The surface this nanobody covers on a Bacillota dUTPase is mostly helical. One helix presents a tyrosine among charged side chains, and neighbouring helices and loops add hydrophobic patches and exposed backbone.

Target sequence: MDKLEKIFYLQKKLDDKIIQQRNVEFDLEIWIEKEVLAIISELAELLNETNFKWWKNPKKIDNSAIKGEIIDVFHFVISICLKVGITPQELYDAYLDKNKENILRQEGLTEKKGYSLNE

Starting nanobody: EVQLLESGGGEVQPGGSLRLSCAASGFTISNYYLSWYRQAPGKQREWVSVILPTGGTDYAESVKGRFTISRDNAKNTLYLQMSSLRAEDTAVYYCTSDKAAGYTPGGDFEYWGQGTLVTVKP

All structures and changes in binding here are computed, and none has been measured. Numbering runs sequentially along each chain, with no antibody scheme applied.

At the start, binder Y33 and V50 sit against target Y9, while CDR2 meets target M1, E5 and K6. CDR3 forms salt bridges with target K12 and K13, then reaches across to target F26, L28, W31, L82, K83 and G85. Each mutant is built on and compared with the parent, meaning the best design so far. Substitutions carry forward only when a mutant becomes the parent.

## Mutant 1: S35V, V50D

With S35V and V50D, the complex is predicted to form far less readily. In the parent, framework V50 rests against target Y9, which S35 in CDR1 only grazes. The mutant has no reliable pose. Burying a carboxylate against an aromatic ring is a plausible cause, though the two substitutions are not separated.

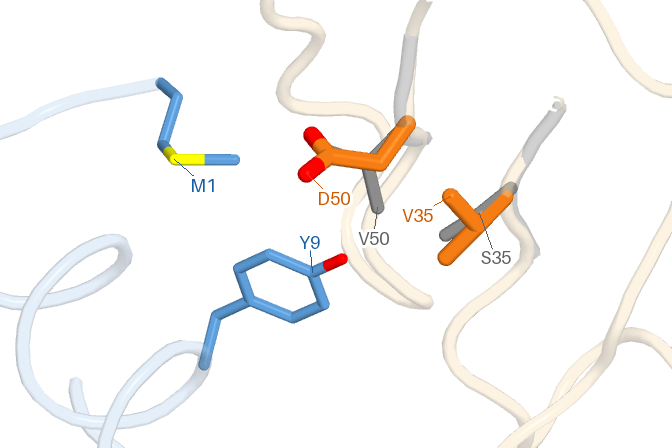
V50D and S35V laid onto the parent's pose near target M1 and Y9, with old side chains gray, new ones orange and target residues blue. The close-ups each come from a single predicted structure, whose polar contacts are dashed; the text follows the consensus of the predictions, so the two can differ.

## Mutant 2: Y103D

Y103D lowers predicted affinity sharply. This CDR3 tyrosine lies against target L28, W31 and K83, hydrogen bonds to W31 and the F26 backbone, and pairs its own backbone with that of K83. With aspartate, no convincing binding mode emerges. A short, charged side chain presumably can neither fill that space nor reach the same partners.

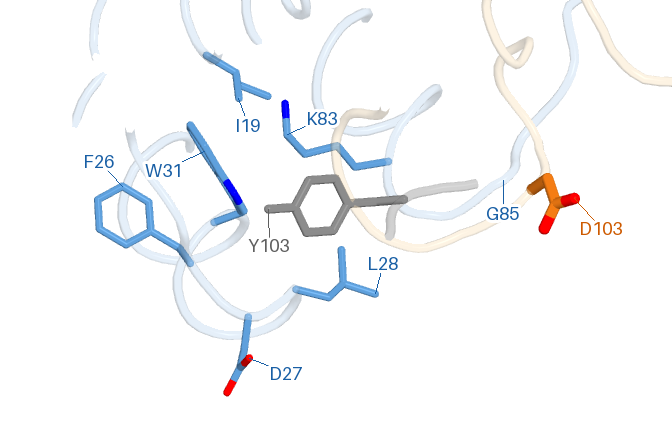
Y103D laid onto the parent's pose among target F26, L28, W31 and K83.

## Mutant 3: L52H, T57W

The L52H, T57W mutant is predicted to perform far worse than the parent. In CDR2, L52 normally leans on target M1 and E5, while T57 just brushes M1. The mutant cannot be placed with confidence. The more polar histidine may spoil the packing, or tryptophan may crowd the target's N-terminus.

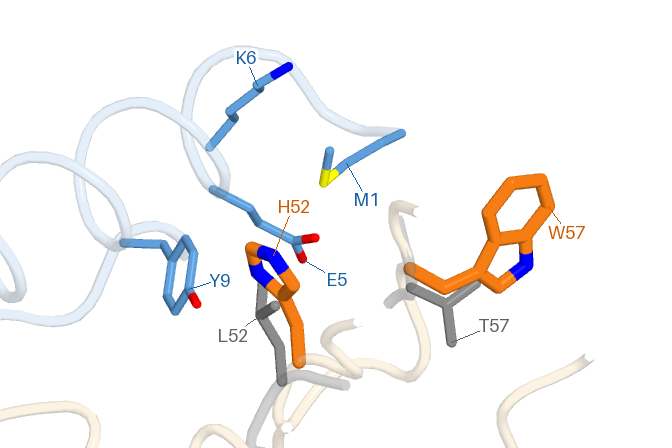
L52H and T57W beside target M1, E5, K6 and Y9.

## Mutant 4: L52R, G56Y, A101S, E110A

If L52R, G56Y, A101S and E110A go in together, the parent is expected to remain much the better binder. These disturb L52's packing on target M1 and E5, add bulk near M1, put a hydroxyl by target G85 and remove E110's salt bridge to target K13. With four changes and no dependable pose, the loss cannot be assigned.

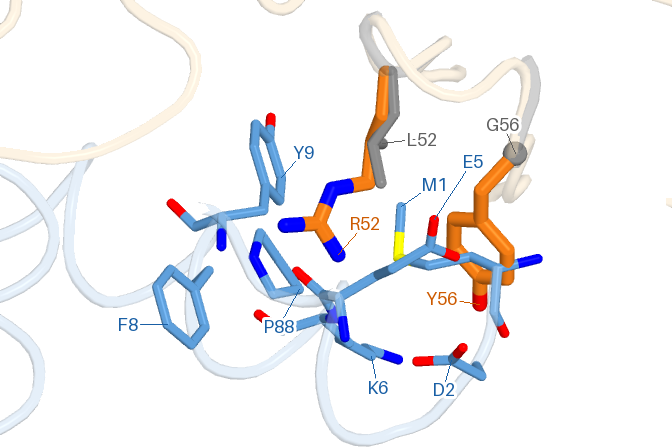
L52R and G56Y laid onto the parent's pose near target M1, E5, K6 and Y9.

## Mutant 5: K99Y, Y103D

The predicted effect of K99Y with Y103D is a large reduction in binding. Binder K99 bonds to target K12 through its backbone, which tyrosine could in principle still do, but the mutant finds no clear pose. Y103D is already damaging alone, so all we learn about K99Y is that it offers no rescue.

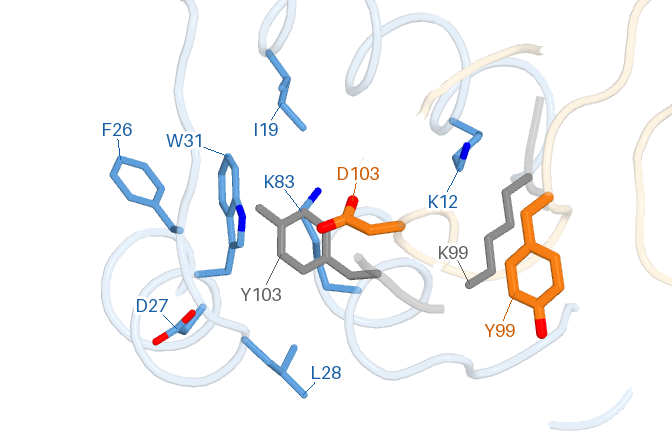
Y103D and K99Y with target K12, F26, L28, W31 and K83.

## Mutant 6: G102M

Put simply, G102M is predicted to make the binder stick less tightly. G102 makes a main-chain hydrogen bond with the backbone of target L82, and with methionine the pose becomes uncertain. Glycine may allow a close approach or a loop shape that a side chain obstructs.

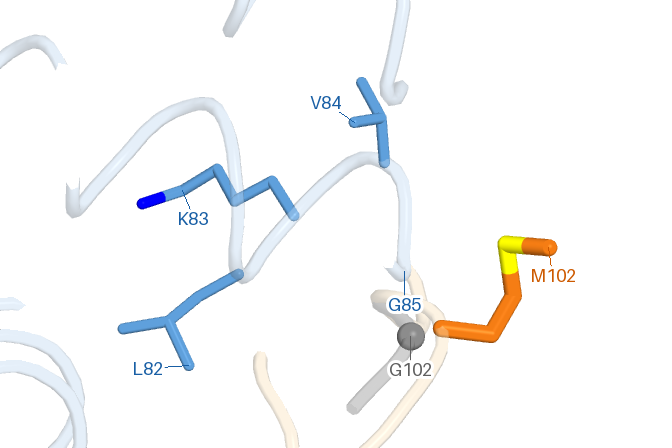
G102M next to target L82, K83, V84 and G85.

## Mutant 7: A100P

With A100P, the complex is expected to form about as readily as before. Binder A100 only skims target L82, and proline skims both L82 and K12. This CDR3 position seems to tolerate a rigid ring without profiting from it, and the parent keeps alanine.

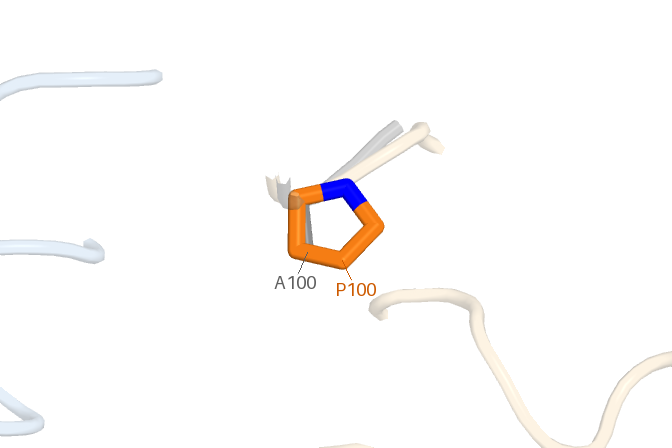
A100P, with no target residue close enough to draw.

## Mutant 8: A101Y

A101Y raises predicted affinity greatly and becomes the parent. Alanine contacts only target G85, whereas tyrosine spreads over target L82, G85, T87 and P88. The likely benefit is a broad ring covering surface that a methyl group cannot reach, including nonpolar leucine and proline side chains.

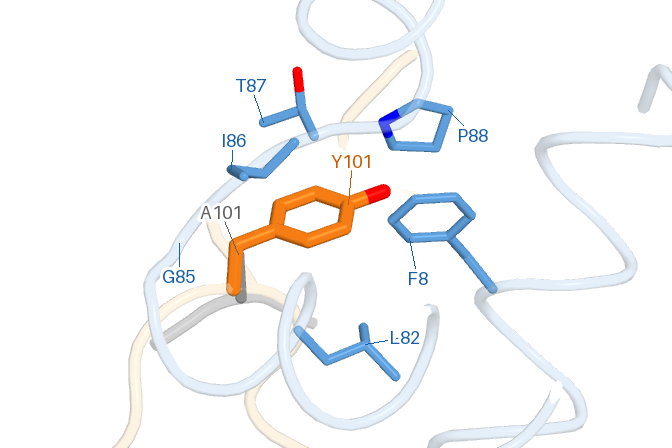
A101Y with target L82, G85, T87 and P88.

## Mutant 9: Y101M

The Y101M mutant is predicted to perform worse than its tyrosine parent. Methionine still meets target L82, G85 and T87 but misses P88. Elsewhere, binder Y37 gains a hydrogen bond to target K13, and binder L52 loses its packing on target Y9. A flexible chain probably covers this patch less well than a flat ring.

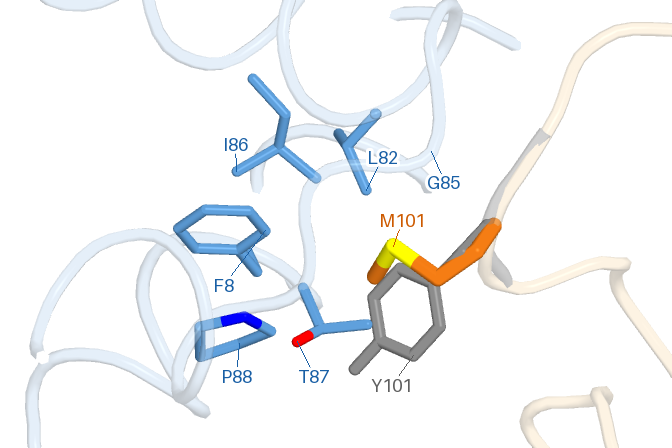
Y101M with target L82, G85, T87 and P88.

## Mutant 10: Y33R, T54N

If Y33R and T54N are made, the parent is expected to be the stronger binder by far. Binder Y33 lies against target Y9 and K12, and binder T54 hydrogen bonds to target E5. No trustworthy pose remains. Arginine would bring positive charge near target K12 and K13, which looks unfavorable, but T54N may contribute too.

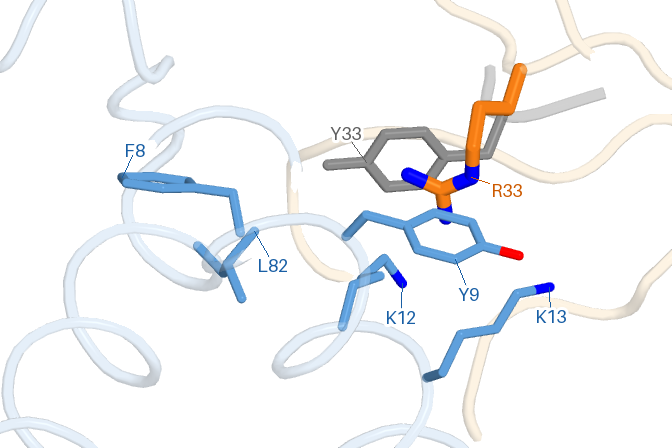
Y33R near target Y9, K12 and K13.

## Mutant 11: Y101R

The computed effect of Y101R is a large drop in binding. Arginine contacts target G85 and T87, hydrogen bonds to the G85 backbone and forms a salt bridge with target E90, but gives up L82 and P88. Binder Y37 gains a bond to target K13, while binder G106 loses one to target E25. The new polar contacts, which compete with water, apparently cannot replace the nonpolar packing.

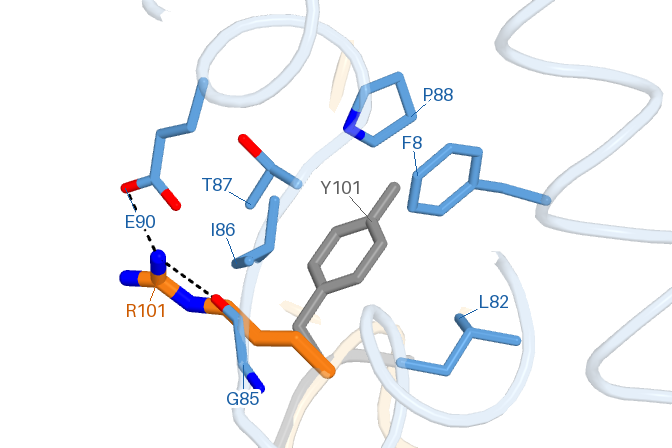
Y101R with target L82, G85, T87, P88 and E90.

## Mutant 12: K99R, Y101A

K99R with Y101A makes the modelled binder stick much less tightly. R99 retains the backbone bond to target K12, but A101 scarcely reaches target L82, G85 and T87, and binder L52 comes off target Y9. Undoing the gain of mutant 8 is probably explanation enough.

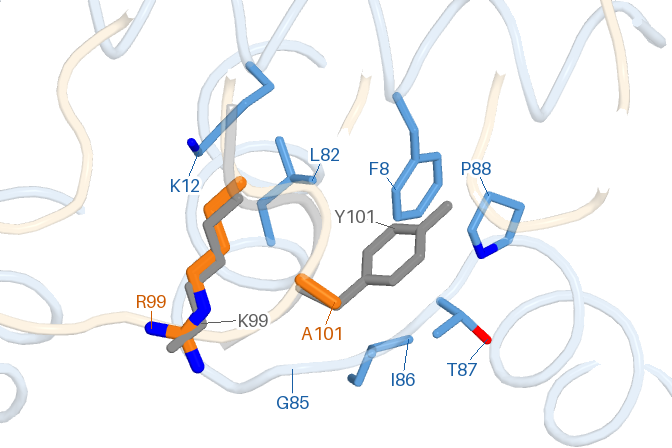
Y101A and K99R with target K12, L82, G85, T87 and P88.

## Mutant 13: P105Y

With P105Y, the complex is predicted to form about as readily as the parent's. Proline lightly touches target E25 and F26. Tyrosine settles against both and against target D27, which binder Y103 now also contacts. The added contacts do not explain the flat result, and P105 stays.

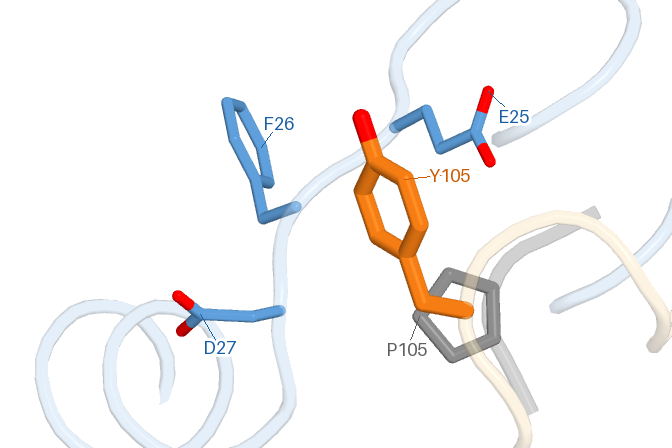
P105Y beside target E25, F26 and D27.

## Mutant 14: L52Y, Y103K, G106A, D108K

L52Y, Y103K, G106A and D108K together cut predicted affinity steeply, leaving no credible pose. In the parent, L52 lies on target M1, E5 and Y9, G106 bonds through its backbone to target E25, and D108 has no stable partner. Given mutant 2, losing the Y103 ring from target L28 and W31 is the leading suspect, though it is not isolated here.

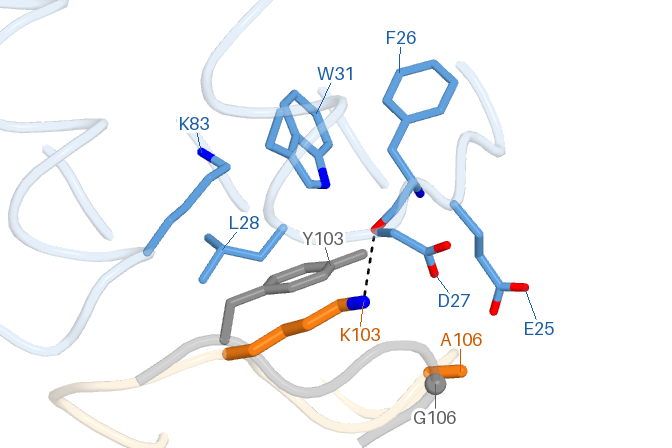
Y103K and G106A with target E25, F26, L28, W31 and K83.

## Mutant 15: G56S, G107S

The G56S, G107S mutant is predicted to perform better and becomes the parent. Where G56 hardly met the target, S56 rests on target M1 and hydrogen bonds to E5. Binder position 107, previously without a steady contact, gains a backbone bond to target K12. Binder L52 and G106 lose their contacts with target Y9 and E25, respectively. Either serine could supply the gain, perhaps partly by steadying its loop.

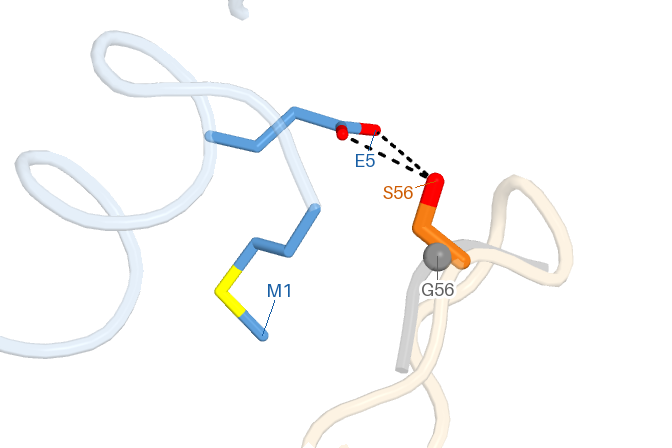
G56S beside target M1 and E5.

## Mutant 16: K99R, Y101F, S107P, D108G

If K99R, Y101F, S107P and D108G go in, the parent is expected to stay the better binder. R99 and F101 preserve their predecessors' contacts. P107 loses the bond to target K12, and G108 loses the packing that D108 makes on target I19 in this parent. Those losses seem the likelier cause, despite a new backbone bond between binder T57 and target M1.

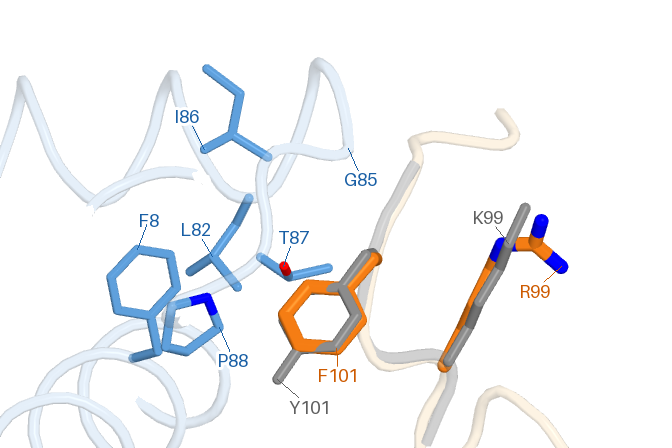
Y101F and K99R with target L82, G85, T87 and P88.

## Mutant 17: Y101A, Y103H

The predicted effect of Y101A with Y103H is a large reduction in binding. A101 keeps only target G85. H103 holds on to target L28 and the backbones of F26 and K83, but loses W31 and the packing on K83. New contacts from binder D98 to target K13, and from binder F109 to target D16 and I19, apparently do not compensate for shrinking both side chains.

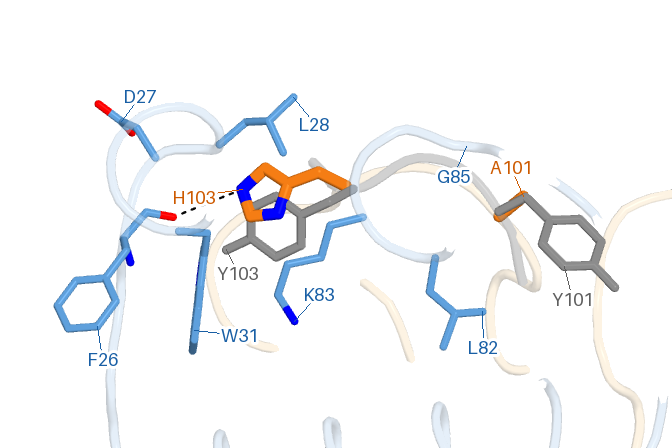
Y103H and Y101A with target F26, L28, W31, K83 and G85.

## Mutant 18: T54S, S56G, D108E, F109L

Together, T54S, S56G, D108E and F109L are predicted to make the binder stick more tightly, and all four are kept. S54 preserves the hydrogen bond to target E5, G56 gives up its own, and L109 only brushes target Q20, as F109 did. E108 keeps target I19 and adds packing on D16 and a backbone bond to Q20. Glutamate's extra reach is a reasonable explanation, but it is not tested alone.

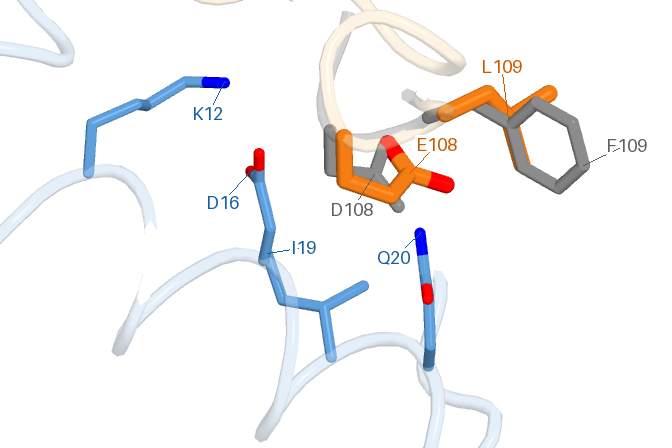
D108E and F109L with target K12, D16, I19 and Q20.

## What the predictions favor

Mutant 18 is the best design overall, with a confidently modelled interface and far better predicted binding than the start. It differs from the start by T54S, A101Y, G107S, D108E and F109L.

Final sequence: EVQLLESGGGEVQPGGSLRLSCAASGFTISNYYLSWYRQAPGKQREWVSVILPSGGTDYAESVKGRFTISRDNAKNTLYLQMSSLRAEDTAVYYCTSDKAYGYTPGSELEYWGQGTLVTVKP

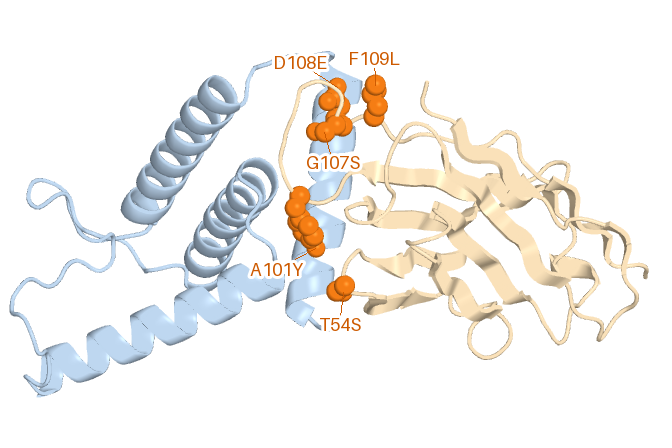
The final complex, with the target pale blue, the binder pale orange and side chains that differ from the start as orange spheres.

The clearest preference is for two aromatic residues in CDR3 with a glycine between them. Binder Y101 covers target L82, G85, T87 and P88, G102 bonds to the L82 backbone, and Y103 combines packing and hydrogen bonding around target F26, L28, W31 and K83.

Along the target's first helix, the evidence comes from combined substitutions and is less certain. The predictions favor keeping binder Y33, V50 and L52 as a largely nonpolar cover for target Y9, with a small hydroxyl residue at 54 for target E5. The best design also retains acidic D58, D98 and E110 opposite target K6, K12 and K13, and uses S107 and E108 to follow that helix from K12 to Q20.

They argue against charge at binder 101 or 103, bulk at 102 and, more tentatively, charge at 33, 50 or 52. Extra contacts, even a salt bridge, do not guarantee better predicted binding, especially when they come at the cost of aromatic packing.